The target was a flavin reductase-like domain-containing protein from Eubacteriales. Its binding site combined a largely helical surface with neighbouring strands and loops, and the binder was a 116-residue nanobody. All structures and binding outcomes here were computed, not measured.

Target sequence: MHQFQSYPIDLLELNPFTKLSDEWMIITSGNQDKVNGMTASWGGLGVLWGQNTAFIFVRENRYTREFIDNGDSFSCTFFDKKYKNDLKYFGVVSGRQEDKFKTSGLNVNYSNDVPFVDEGNFVLICRKMAAVPITEAHFLNPEIKEKWYSGKEENNFHTMYVGEITEILAR

Starting nanobody: QLQLVESGGGLVQAGGSLRLSCTASGSGYDMGWFRQGPGKEREFVAYILWDGSTTYYADSVKGRFTISRDNAKNTLYLQMNSLKSEDTAVYYCAAALDIFRDEQVWGKGTRVTVSS

The two are predicted to dock like this:
Amino acid sequence: MHQFQSYPIDLLELNPFTKLSDEWMIITSGNQDKVNGMTASWGGLGVLWGQNTAFIFVRENRYTREFIDNGDSFSCTFFDKKYKNDLKYFGVVSGRQEDKFKTSGLNVNYSNDVPFVDEGNFVLICRKMAAVPITEAHFLNPEIKEKWYSGKEENNFHTMYVGEITEILAR
Amino acid sequence: QLQLVESGGGLVQAGGSLRLSCTASGSGYDMGWFRQGPGKEREFVAYILWDGSTTYYADSVKGRFTISRDNAKNTLYLQMNSLKSEDTAVYYCAAALDIFRDEQVWGKGTRVTVSS
């Protein structure tokens, strides 16, 4: 397996819609003492506040939110399709109850103390710039709130975390 | 609402075997087993994807326990062999409602007691 290399953002050729909706990612946060990750298929890439930016969305009840809130950084790791079953596992099992890295056999790596998943092929290393809670009042289309935030998910809204992309690692 | 009903728990001697079942009221879920021993937090035991393609096991049960499913019957199984006193726990069936959630629907549990 080739080593990760820093990748210039100006040379980036990807489709964020298929990268997110089809490849998915593991959002990872923590430090050398404690790390957690979760699978996500929602997000965004863009430019905000003059910075190259990743937007991630985490429900209030996710264990990973505690890690992101308590630190300055997070990473987004993307994978070859052969890891899809591991991503399903990371999406359905809570790190509160299990060390998901040990159980899956996926390994944590670090870039400038920011954890990410070593088995990935493309990694966004992010410095947290803002946390923007989504609330009930923000839904101009009530069908969205009803579909995603009702029943068992009642009041379990996402927070949008806005991260500066400080490094892209690829292999 | 999805409902999960576990069965098959009981008293068994160390070294023995037991098979747990969990019947689901619906289909298409990734499912797993968790357990809670006396005075301990609930811990992961085994997990199987909806189509049966992939399984995951906690290190403490790997090689002794086998998770499987019969999708025609909406039933999840846990075959437990070479049981140890440390396996004494209430065993819970769980099903994921959405593959991107870290919350699951839980059954009531079935008690397994492993005697020396």

Numbering is sequential along each chain, not by an antibody scheme. Each mutant was made from the best design so far, called the reference, and its swaps were kept only where stated.

## Mutant 1: R101S and D102E

Binder Arg101 formed a salt bridge with target Glu153, and binder Asp102 another with target Arg62. By the model's reckoning, the mutant bound about as well as the reference. Ser101 only grazed the target, while the longer Glu102 bridged to both target Arg62 and Lys100, perhaps offsetting the loss.

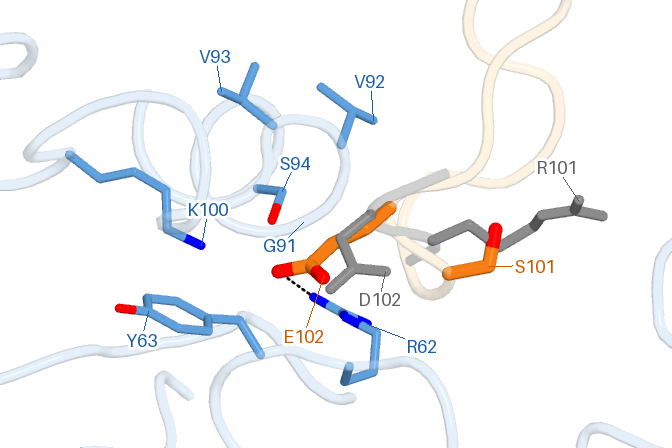
R101S and D102E near target Arg62 and Lys100, with old side chains gray, new ones orange and target residues blue. Throughout, dashed lines are the polar contacts of just the one model drawn; only those that persist from model to model count as bonds in the text.

## Mutant 2: Y56V and D102E

Binder Tyr56 hydrogen-bonded to target Asn85 and Asp86 and rested against Tyr89 and Ser104; binder Asp102 paired with target Arg62. Predicted affinity went down. No reliable pose emerged, but since D102E had been tolerated in mutant 1, losing the tyrosine was the likelier cause.

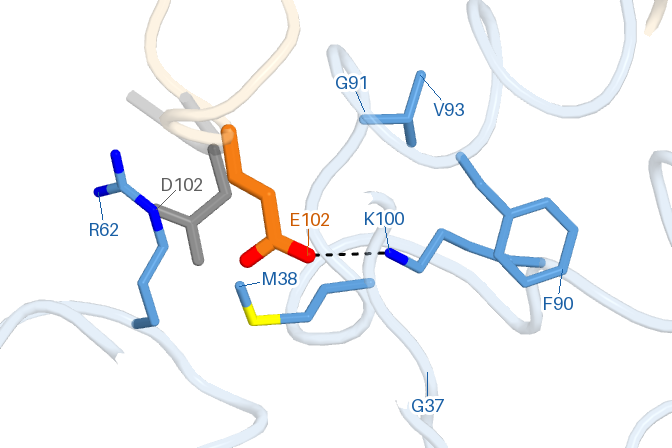
D102E near target Arg62 and Lys100.

## Mutant 3: R101S and Q104S

Binder Arg101 paired with target Glu153, and binder Gln104 hydrogen-bonded to the backbone of target Val92. In the model, this mutant performed worse than the reference. Its placement was uncertain, though serine may have been too short to replace either interaction.

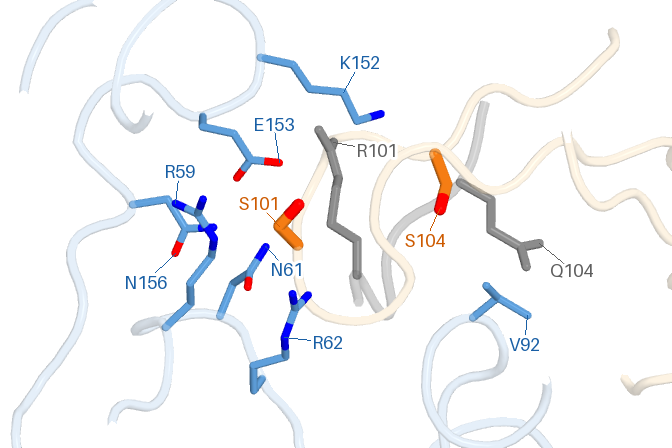
R101S and Q104S laid onto the reference pose, near target Val92 and Glu153.

## Mutant 4: Y56L and F100P

Binder Tyr56 bonded to target Asn85 and Asp86, while binder Phe100 lay against target Trp24, Thr39, Ala40 and Ser41. The mutant was predicted to rank alongside the reference. Leu56 touched only target Tyr89, and Pro100 kept most of the old packing. A new salt bridge from binder Asp30 to target Lys88 may have compensated for the lost hydrogen bonds.

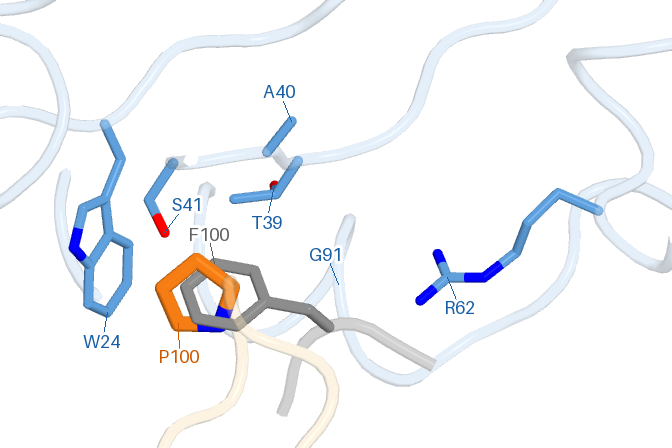
F100P beside target Trp24, Ala40 and Ser41.

## Mutant 5: D102G and Q104D

Binder Asp102 contacted target Arg62 and Ser94, and binder Gln104 reached the backbone of target Val92. By the model's reckoning, this was a far stronger binder, and it became the reference. Target Lys152 now hydrogen-bonded to the binder's Gly102 backbone and formed a salt bridge with its Asp104. Binder Asp30 also paired with target Lys88. Glycine's flexibility may have let the loop resettle with its acid beside a lysine, although neither swap was tested alone.

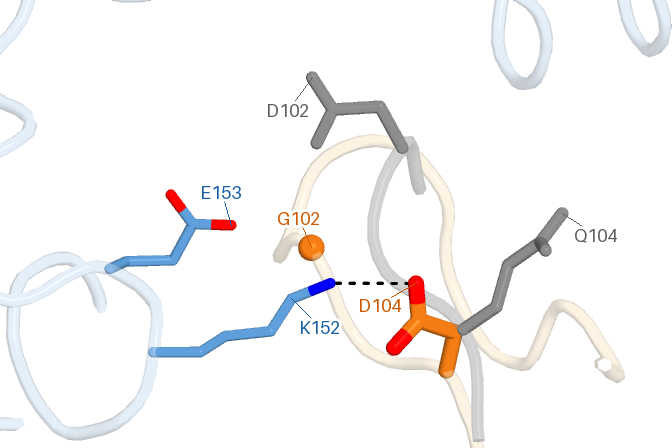
D102G and Q104D near target Lys152 and Glu153, with the old binder laid onto the new pose.

## Mutant 6: Y56P and R101Y

Binder Tyr56 still bonded to target Asn85 and Asp86, while binder Arg101 now lay against target Lys147 and Trp148. Predicted affinity fell sharply. There was no dependable pose to inspect, but proline lacks tyrosine's reach and hydroxyl and could also have distorted the backbone.

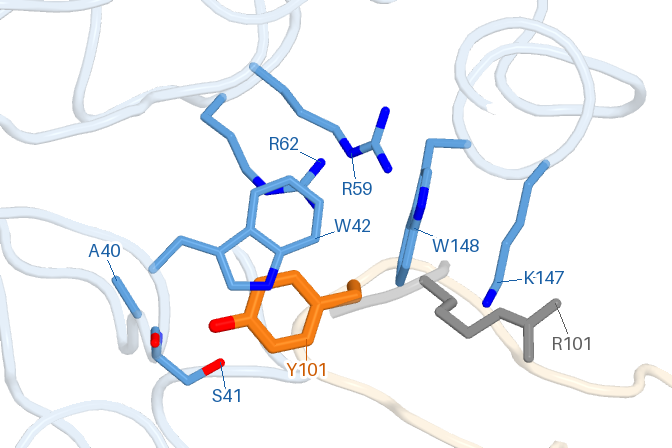
R101Y laid onto the reference pose, near target Lys147 and Trp148.

## Mutant 7: L49I and W50D

Binder Leu49 touched target Asn85, and binder Trp50 only brushed target Lys88. The modelled mutant performed better and became the reference. Ile49 reached both target residues, Asp50 made no lasting contact, and binder Ser53 gained a hydrogen bond to target Asn85. Isoleucine's branching may have fitted better, or an acid may have suited the lysine's surroundings more than a bulky ring did.

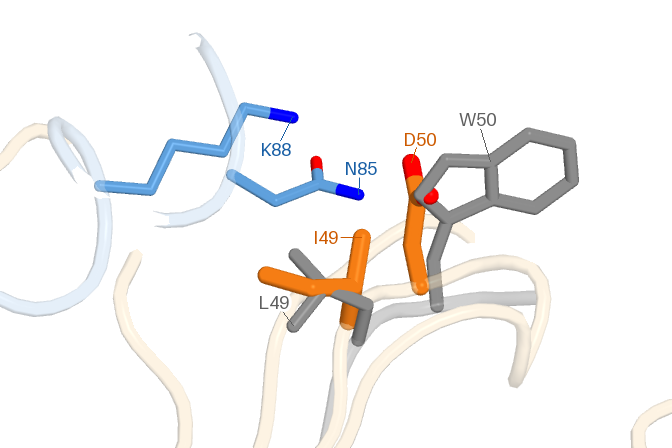
L49I and W50D near target Asn85 and Lys88.

## Mutant 8: D30L and R101K

Binder Asp30 paired with target Lys88; binder Arg101 lay on target Lys147 and Trp148, hydrogen-bonding to the former's backbone. The prediction ranked this mutant below the reference. Leu30 touched target Lys88 without a matching charge, and Lys101 kept only target Trp148. Binder Asp50 took over the salt bridge, apparently without making up for the losses.

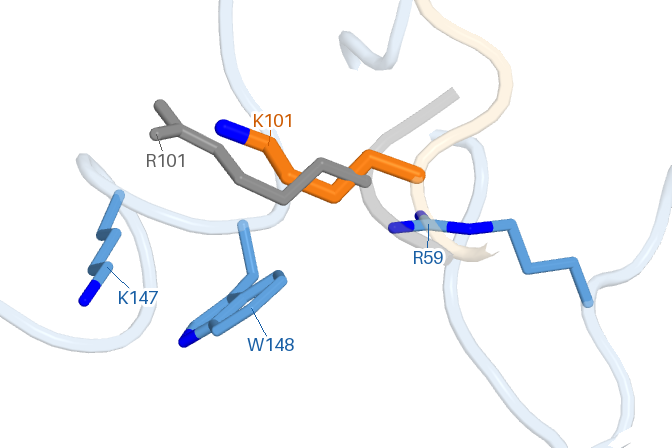
R101K beside target Arg59, Lys147 and Trp148.

## Mutant 9: Y47K and R101T

Binder Tyr47 covered target Val92, and binder Arg101 met target Lys147 and Trp148. The model judged this a far weaker binder than the reference. With the pose uncertain, the cause remained a guess: a charge beside the nonpolar valine, a shortened side chain at binder position 101, or both.

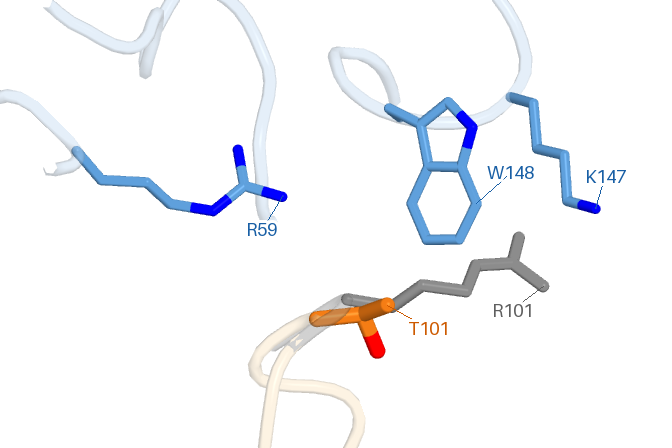
R101T near target Lys147 and Trp148.

## Mutant 10: T54S and A96F

Binder Thr54 hydrogen-bonded to target Asn85, while binder Ala96 scarcely reached target Val92. Predicted affinity went up, and the mutant became the reference. Ser54 preserved the hydrogen bond, Phe96 settled against target Val92, and binder Tyr47 gained contact with target Lys88 and Tyr89. Fuller nonpolar packing was a plausible reason, though the swaps' effects could not be separated.

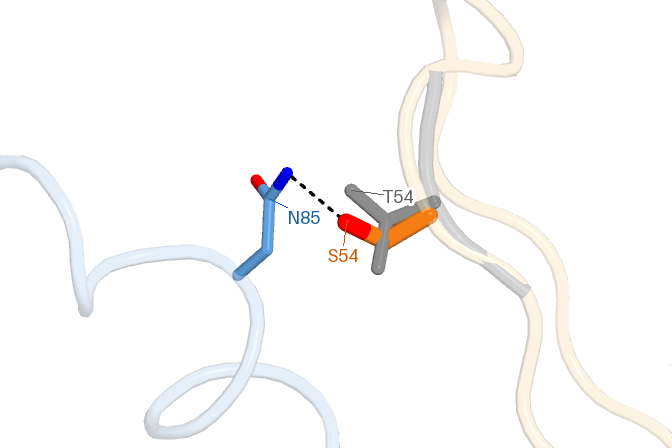
T54S beside target Asn85.

## Mutant 11: D30Q and R101V

Binder Asp30 bridged to target Lys88, and binder Arg101 rested on target Trp148 and the like-charged Lys147. In the prediction, the mutant performed far worse than the reference. Neutral Gln30 lost the salt bridge, Val101 touched only target Trp148, and binder Phe100 lost its backbone hydrogen bond to target Arg59. The resemblance to mutant 8 suggested that at least one of the replaced residues mattered.

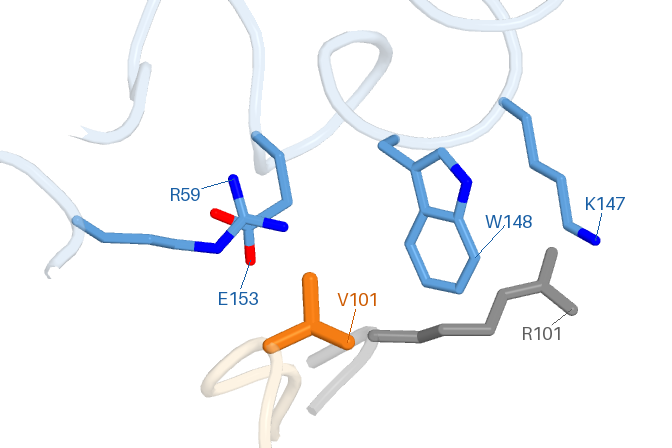
R101V near target Arg59, Lys147 and Trp148.

## Mutant 12: Y56L and F96L

Binder Tyr56 bonded to target Asn85 and Asp86 and nestled against Tyr89, Thr103 and Ser104; binder Phe96 covered target Val92. The mutant was expected to rank far below the reference. Leu96 still met the valine, but Leu56 kept only target Tyr89, and binder Tyr47 and Ile49 lost contacts. Y56L had been tolerated in mutant 4, so either its cost depended on context or F96L contributed.

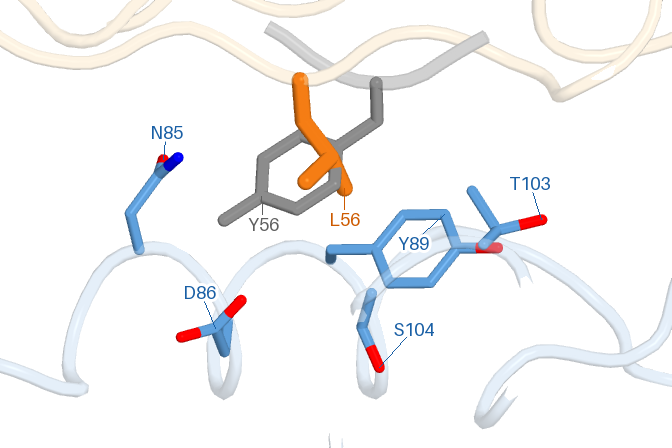
Y56L near target Asn85, Asp86 and Tyr89.

## Mutant 13: Y47V and F100V

Binder Tyr47 touched target Lys88, Tyr89 and Val92, while binder Phe100 covered the patch around target Trp24. By the model's reckoning, the mutant roughly matched the reference. Val47 retained target Val92, and Val100 retained target Trp24 and Ser41. Binder Ile99 picked up target Lys88 and Val92, possibly making up for the smaller side chains.

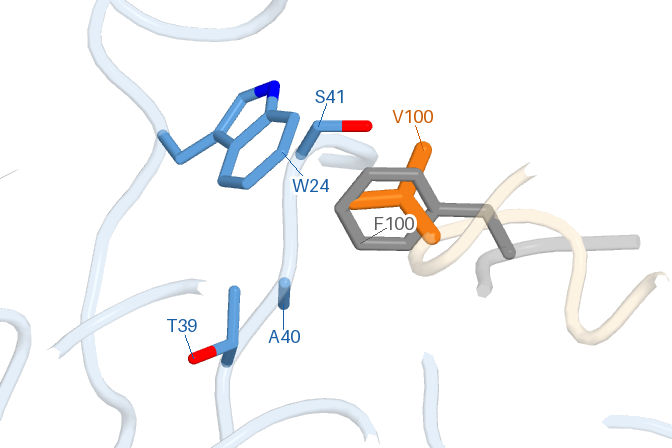
F100V beside target Trp24 and Ser41.

## Mutant 14: Y56N and G102H

Binder Tyr56 held target Asn85 and Asp86, whereas binder Gly102 only skimmed target Lys152 and Glu153. Predicted affinity dropped steeply. His102 gained a hydrogen bond to target Glu153, but Asn56 merely touched target Tyr89, and binder Ser53 lost its bond to target Asn85. Asparagine, though polar, was probably too short to stand in for tyrosine.

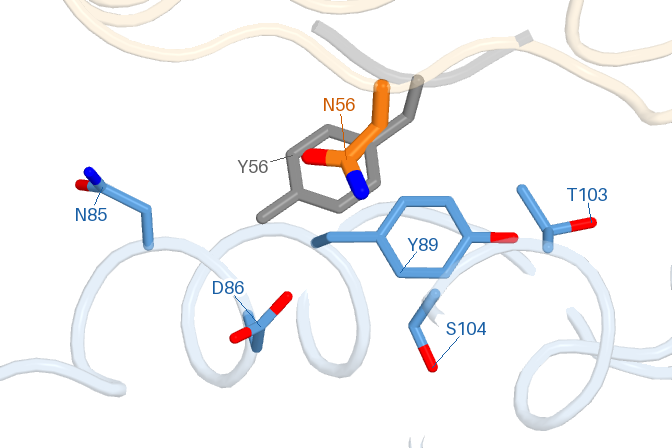
Y56N near target Asn85, Asp86 and Tyr89.

## Mutant 15: S53K and Y56T

Binder Ser53 and Tyr56 both hydrogen-bonded to target Asn85, and the tyrosine also to target Asp86. As modelled, the mutant performed far worse than the reference. Lys53 found no stable partner, and Thr56 touched only target Tyr89. Dismantling this hydrogen-bond network probably explained the decline.

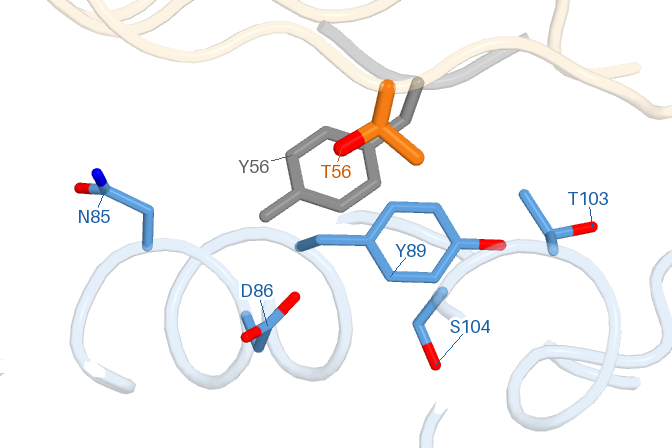
Y56T near target Asn85, Asp86 and Tyr89.

## Mutant 16: Y56H and G102R

Binder Tyr56 bonded to the backbone of target Asn85 and Asp86 and to the latter's side chain; binder Gly102 hardly touched the target. The mutant's computed rank was far below the reference. His56 kept the side-chain bond but lost the backbone bonds, suggesting that it was an incomplete substitute. Arg102 formed a salt bridge with target Glu153, yet approached target Arg62, where repulsion may have added to the cost.

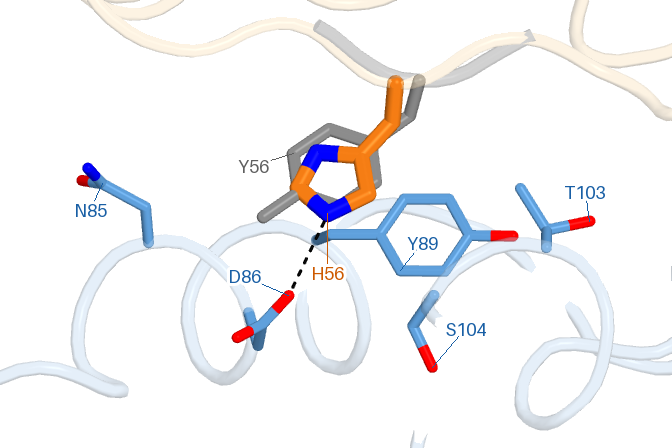
Y56H near target Asp86, Tyr89 and Ser104.

## What the target wanted

The best design was mutant 10, which carried L49I, W50D, T54S, A96F, D102G and Q104D. It was predicted to bind far better than the start, with a confidently modelled interface.

Final nanobody: QLQLVESGGGLVQAGGSLRLSCTASGSGYDMGWFRQGPGKEREFVAYIIDDGSSTYYADSVKGRFTISRDNAKNTLYLQMNSLKSEDTAVYYCAAFLDIFRGEDVWGKGTRVTVSS

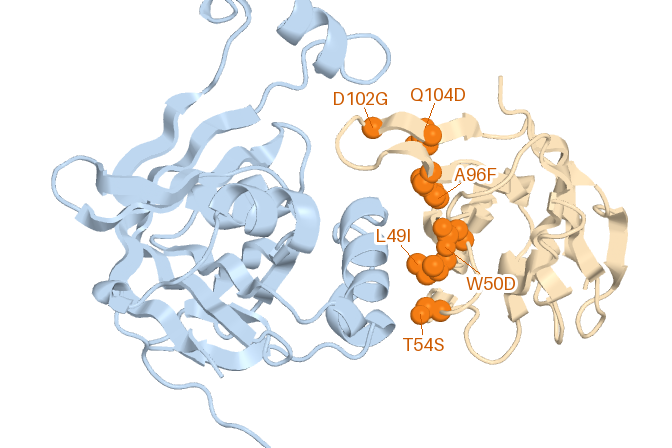
The final complex, with the target pale blue, the binder pale orange and side chains that differ from the start as orange spheres.

The predictions favored tyrosine at binder position 56, combining ring packing on target Tyr89 with hydrogen bonds to target Asn85 and Asp86. Small hydroxyl side chains at binder positions 53 and 54 extended that network, with binder Ile49 packed alongside. Target Val92 suited hydrophobic cover from binder positions 47 and 96, and target Trp24 a nonpolar residue at binder position 100, although valines at 47 and 100 were tolerated together.

The model also favored acids at binder positions 30 and 104, facing target Lys88 and Lys152, with glycine at binder position 102 and a long arginine at 101 against target Lys147 and Trp148. The changes to avoid, judging from paired swaps only, were replacing binder Tyr56, changing binder Asp30 and Arg101 together, and possibly placing a charge beside target Val92.